# Recognizing a helical face of the regulator YhcF

A tyrosine, with its flat aromatic ring and polar tip, stands out on one helical face of YhcF, a GntR-family DNA-binding transcriptional regulator from Dysgonomonas. Charged side chains lie to one side of it and a stretch of largely nonpolar ones to the other. The binder studied here is a 66-residue minibinder that lays two helices across this face.

Target sequence, possibly a single domain of the protein: MEFHKNKPIYLQIVDVISQKIVTKEWREETKIPTVKELAKELEVNHNTLMRSLELLQSEDVLMSKRGVGLFLTKDSYKNALDLMRRSFYENQVPEFFSTMNSLKITLGELIDLYKTNKRVSETSLI

Starting binder sequence: SAEDERRLRQLEAEADRLIARIMSAARQLKNAPDSDKREIRRLMAEIGRLLSRLFAAMAEYARVSQ

Every structure and every effect on binding described here is computed rather than measured. Each mutant is built on the best design so far, called the baseline, and compared with it. Edits are always to the binder.

## 1. I47W

Introduced into this binder, I47W is a predicted setback for binding. In the starting design, I47 of helix 2 rests against that tyrosine, the target's Y89. With tryptophan in its place, the binder cannot be positioned on the target with confidence. A plausible reading is that the rigid double ring needs more room than the space beside Y89 offers. The starting design remains the baseline.

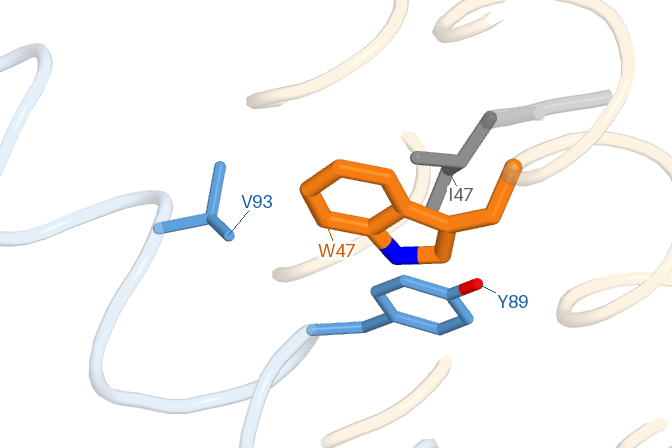
The binder's I47W edit near the target's Y89 and V93, with the old side chain in gray, the new one in orange and target residues in blue. In every panel, a dashed line is a polar contact in that particular model; a bond that most other predictions lack is treated as absent in the text.

## 2. I22L

What I22L produces, where the target is concerned, is weaker predicted binding. I22, in helix 1, lies against the target's F97, whereas the leucine mutant has no reliable bound arrangement. The two side chains are equally large and similarly nonpolar but branch at different carbons, so shape may be what matters here. I22 is kept.

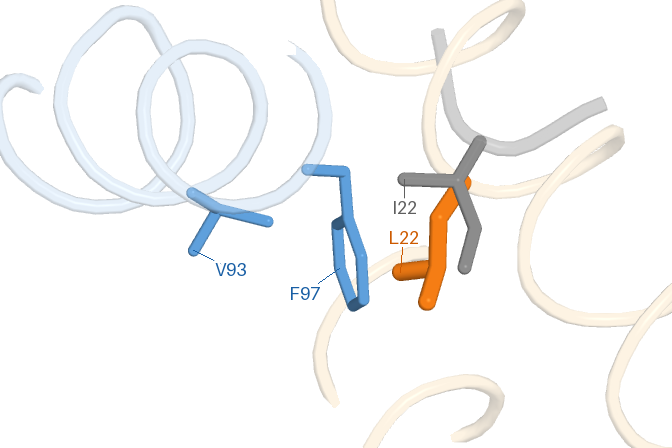
I22L beside the target's V93 and F97.

## 3. R27Q

Our model suggests that R27Q has essentially no effect on recognition of the target. Neither arginine nor glutamine at this helix 1 position makes a lasting contact with YhcF, so the lost positive charge has no evident partner to miss. The baseline is unchanged.

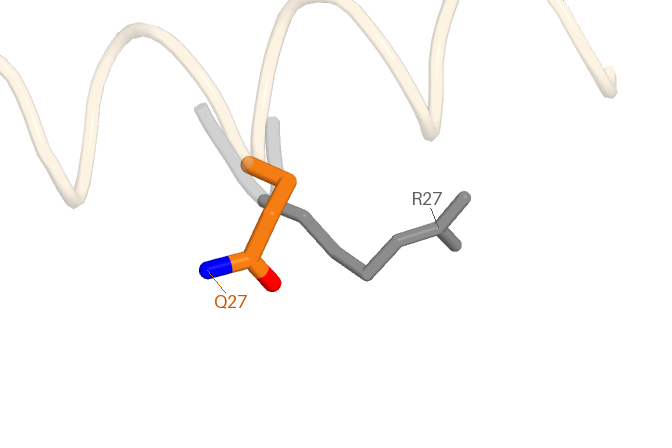
R27Q, with no target residue near enough to be shown.

## 4. A59D

If the binder is given A59D, it will likely bind the target better, according to the prediction. A59, in helix 2, has no consistent contact with the target. Aspartate reaches the target's Y114, lying against it and forming a hydrogen bond, and the binder's F55 now meets the same tyrosine.

A carboxylate is a natural acceptor for a tyrosine hydroxyl, and the gain probably comes from engaging Y114 through both its polar tip and its ring. This mutant becomes the baseline.

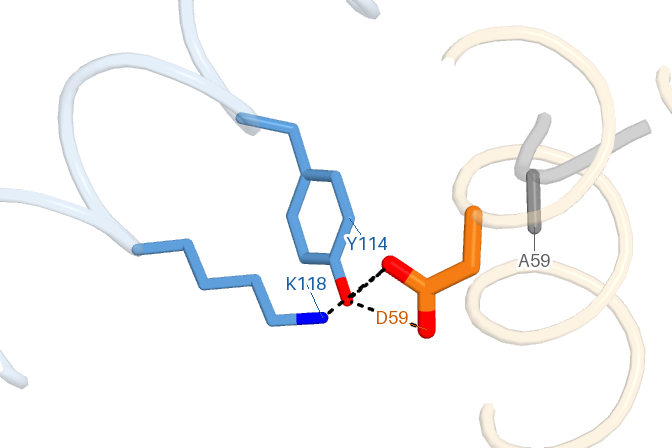
A59D with the target's Y114 and K118.

## 5. A62I

On this prediction, A62I would make binding stronger. Near the end of helix 2, A62 touches only the target's K115. Isoleucine keeps that contact and extends to the target's I111 and Y114. Lysine has a long hydrocarbon stem beneath its charge, so these residues together offer a nonpolar surface, which the larger side chain appears to cover better. I62 joins D59 in the baseline.

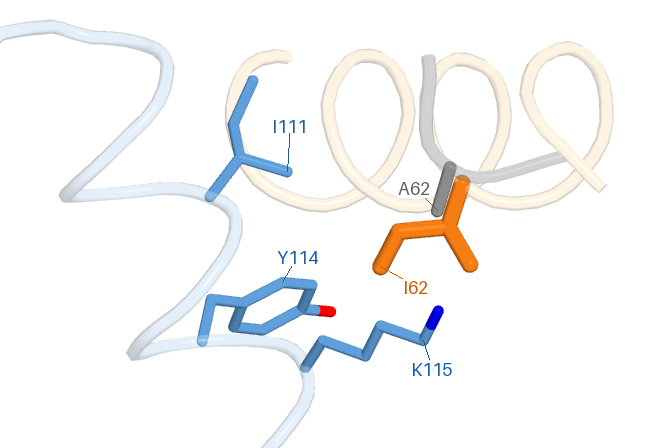
A62I among the target's I111, Y114 and K115.

## 6. E3A

Given E3A, the mutant is expected to roughly equal the baseline in binding the target. Position 3 lies at the start of helix 1 and stays clear of the interface as either glutamate or alanine, which fits the lack of effect. The edit is not carried forward.

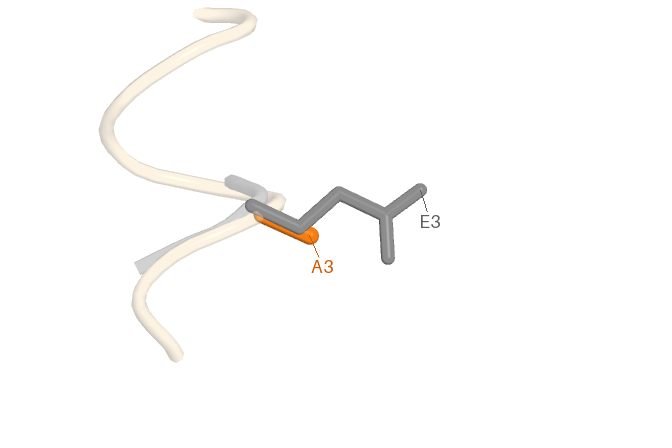
E3A, with no target residue within drawing range.

## 7. G48P and L51F

Introduced together, G48P and L51F are a predicted improvement for binding. Both sit in helix 2. G48 only grazes the target's Y89, while proline settles against it. L51 also touches Y89 in the baseline, but phenylalanine instead meets the target's V93 and F97.

An aromatic ring suits that nonpolar pair, and proline offers Y89 a hydrocarbon surface that glycine lacks, although it usually strains a helix. Either edit or both could supply the gain, and both enter the baseline.

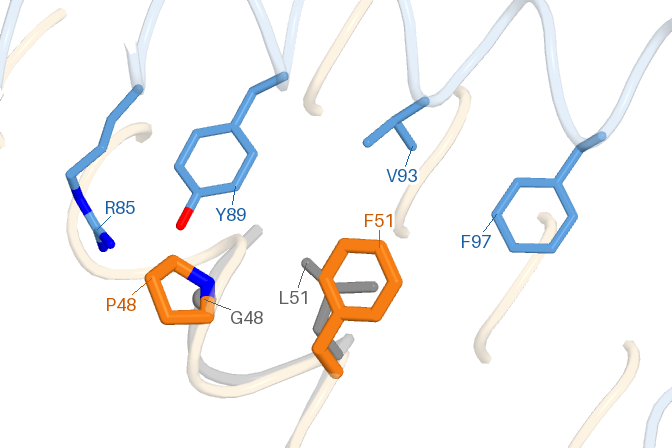
G48P and L51F facing the target's R85, Y89, V93 and F97.

## 8. E12I and Y61H

What E12I and Y61H produce together is much weaker predicted binding. In the baseline, E12 of helix 1 leans on the target's L107, and Y61 of helix 2 on the target's I111. Neither replacement holds a stable contact. The binder shifts on the target, and its A15 loses L107 while its L29 loses the target's R86.

Changing both helices at the same end of the interface may loosen the whole arrangement, but this mutant cannot assign the loss to either edit. Neither is kept.

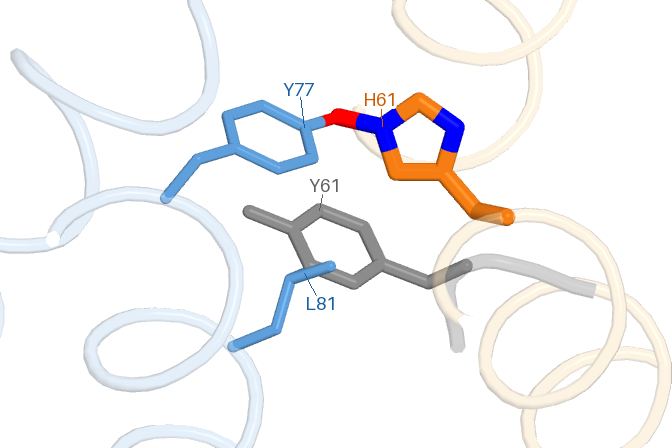
Y61H, with the old binder laid onto the new pose, near the target's Y77 and L81.

## 9. L29Q

Our model suggests that L29Q greatly hinders recognition of the target. L29, late in helix 1, nestles against the target's R86, Y89 and E90. Glutamine still touches E90 and forms hydrogen bonds to it and to the backbone of R86, but gives up Y89. Meanwhile, the binder's F51 trades the target's F97 for Y89.

New hydrogen bonds need not be a net gain, since polar groups must shed water to make them. Despite its charged neighbors, this position seems to need a nonpolar side chain covering the tyrosine and the stems around it. L29 stays.

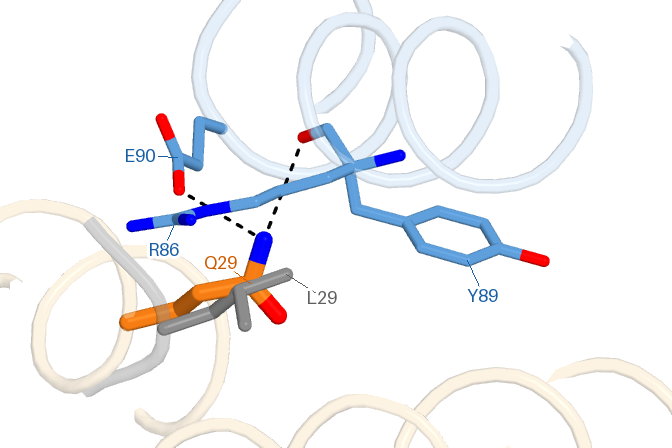
L29Q against the target's R86, Y89 and E90.

## 10. R27Q and I62A

If the binder is given R27Q and I62A, the prediction is that it will bind the target worse. Position 27 again makes no lasting contact. Alanine at 62 retains the target's K115 but no longer reaches I111 or Y114. Because R27Q was neutral alone and I62A undoes an earlier gain, the lost nonpolar coverage at 62 is the likely cause. The baseline stands.

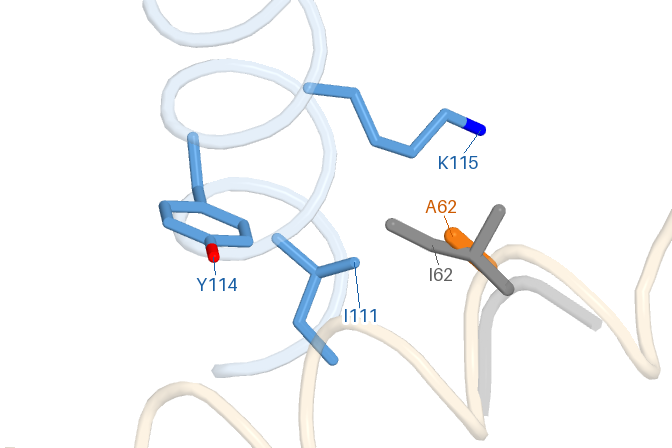
I62A with the target's I111, Y114 and K115.

## 11. A26V and D59G

On this prediction, A26V with D59G would make binding far weaker. A26, in helix 1, sits against the target's P94. D59 holds the target's Y114 and, in the current baseline, also forms a salt bridge with the target's K118. The mutant yields no trustworthy placement on the target.

Valine may crowd P94, while glycine removes the carboxylate and makes a helix more flexible. The two effects cannot be separated, and both edits are dropped.

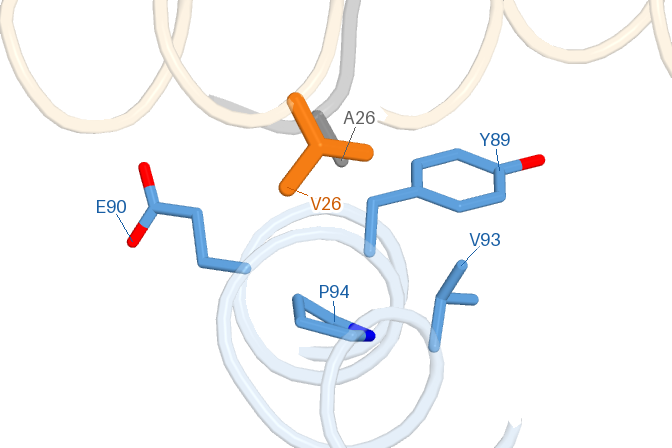
A26V near the target's Y89, E90, V93 and P94.

## 12. M44D and I62D

Given M44D and I62D, the mutant is expected to fall far short of the baseline in binding the target. M44, in helix 2, lies across the target's R85, R86 and Y89, and I62 covers the target's I111, Y114 and K115. With both replaced, the model finds no convincing way to seat the binder.

Nearby arginines and lysines might seem to invite aspartate, but a short, charged side chain is a poor substitute for a broad nonpolar one. That may apply at either position or both. Neither edit is retained.

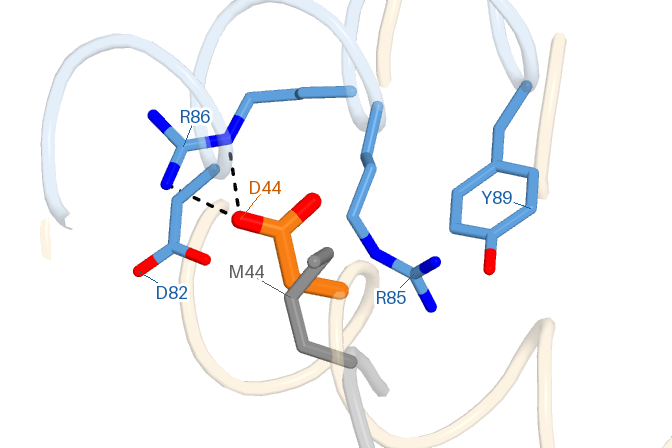
M44D beside the target's D82, R85, R86 and Y89.

## 13. A26P

Introduced into this binder, A26P is a major predicted setback for binding. Like alanine, proline touches the target's P94, and it also reaches Y89. Elsewhere in helix 1, M23 loses P94, while I22 regains a contact with the target's F97 that the baseline lacks.

The contacts alone do not explain so large a loss. Proline is bulkier than alanine and cannot donate a backbone hydrogen bond, so it may disturb how this part of the helix sits. A26 is kept.

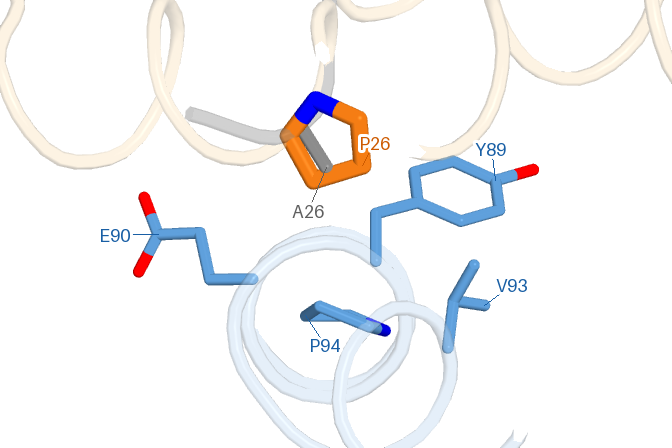
A26P near the target's Y89, E90, V93 and P94.

## 14. A15G

What A15G produces, where the target is concerned, is nearly unaltered predicted binding. The methyl group of A15, in helix 1, rests on the target's L107, which glycine merely brushes. This small contact at the edge of the interface appears to contribute little. The baseline keeps A15.

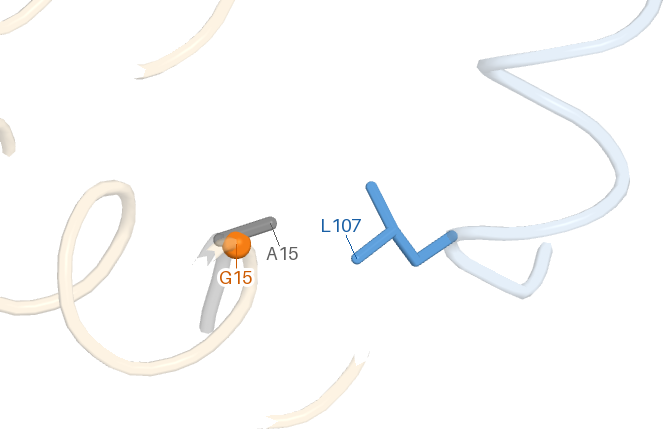
A15G next to the target's L107.

## 15. Y61H

Our model suggests that Y61H alone does not appreciably affect recognition of the target. Histidine lies against the target's I111 just as tyrosine does, so a smaller ring seems adequate here. This edit is therefore not enough by itself to account for the large loss in mutant 8. The baseline retains Y61.

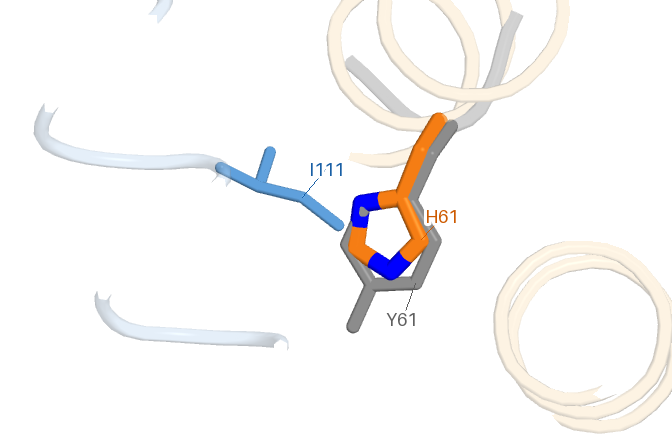
Y61H against the target's I111.

## 16. R21Q

If the binder is given R21Q, it is predicted to bind the target much as before. Neither the old nor the new side chain at this helix 1 position keeps in touch with YhcF. As at positions 3 and 27, removing a charge outside the interface makes little difference, and the edit is left behind.

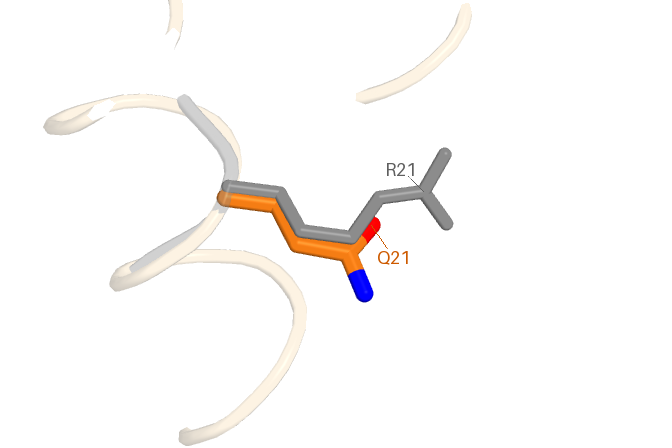
R21Q, with no target residue close enough to appear.

## 17. A26M and D59E

On this prediction, A26M with D59E would make binding much weaker. The baseline has A26 against the target's P94 and D59 paired with the target's Y114 and K118, but the mutant's position on the target is too uncertain for contacts to be assigned.

Glutamate preserves the charge, though its extra carbon could misplace the carboxylate. Methionine is much larger than alanine, and every mutant that enlarges position 26 fares badly, which suggests a tight space. Either edit could still be responsible, and neither is adopted.

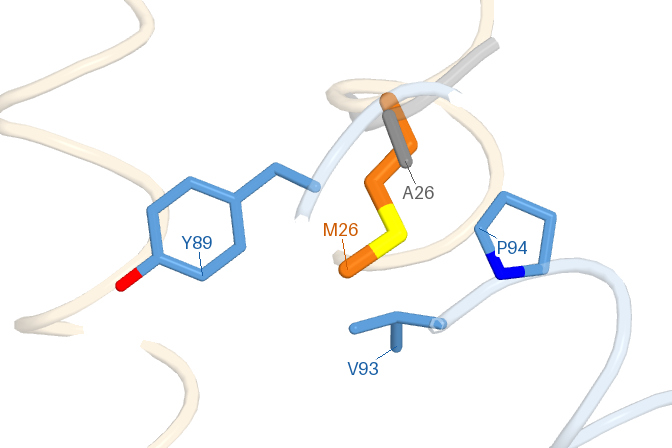
A26M near the target's Y89, V93 and P94.

## 18. E12I and P48A

Given E12I and P48A, the mutant is expected to roughly match the baseline in binding the target. Isoleucine at 12 keeps the contact with the target's L107. Alanine at 48 only skims the target's R85 and Y89, where proline sat firmly on Y89, and the binder's F51 moves from the target's F97 to Y89.

Proline thus seems dispensable, perhaps because F51 covers for it, although the two edits could be offsetting each other. E12I is tolerated here, which suggests that the loss in mutant 8 arises from its combination with Y61H. The baseline is unchanged.

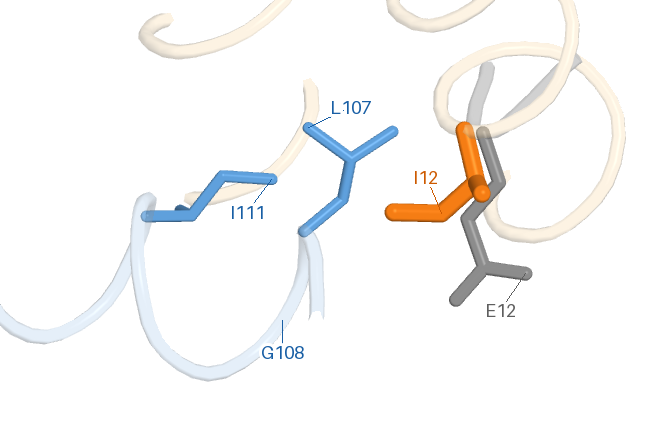
E12I with the target's L107, G108 and I111.

## The resulting design

The best design overall is mutant 7, which carries G48P, L51F, A59D and A62I, all in helix 2. It is predicted to bind far better than the starting design, and its interface is modelled with confidence.

Final binder sequence: SAEDERRLRQLEAEADRLIARIMSAARQLKNAPDSDKREIRRLMAEIPRLFSRLFAAMDEYIRVSQ

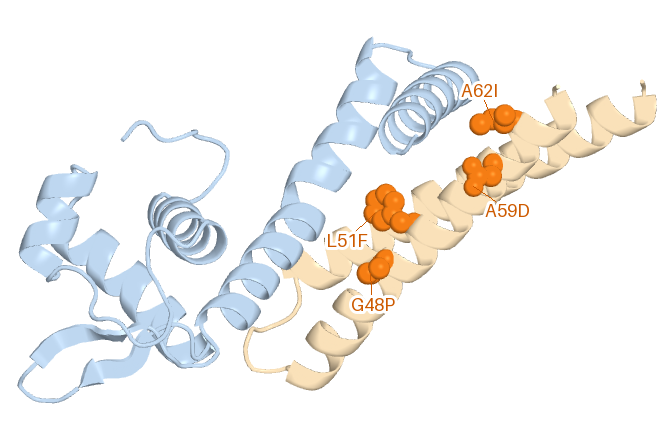
The whole final complex, with the target in pale blue, the binder in pale orange and the side chains that differ from the start as orange spheres.

## What this target wants from a binder

The predictions favor nonpolar coverage of the target's Y89 and the stems of its charged neighbors, supplied by the binder's L29, M44, I47 and P48. Leucine is strongly preferred to glutamine at 29, and isoleucine to tryptophan at 47. At the rim, the binder's D34 pairs with the target's R86, though no mutant tests that salt bridge.

Along the target's V93, P94 and F97, the predictions favor a close nonpolar fit from the binder's I19, M23, A26 and F51. The support for F51 comes only from its pairing with P48. Alanine is the safest choice at 26, and isoleucine does better than leucine at 22 in the starting design.

Around the target's Y114, the clearest predicted gains come from aspartate at binder position 59, which can engage both Y114 and K118, and isoleucine at 62, which spans I111, Y114 and K115. The binder's F55 and M58 complete this patch.

Binder positions 3, 21 and 27 tolerate the edits tried, as do 15 and 61 individually. The predictions argue against changing 12 and 61 together, putting proline or added bulk at 26, and replacing nonpolar contacts with polar or charged side chains merely because the target has charges nearby.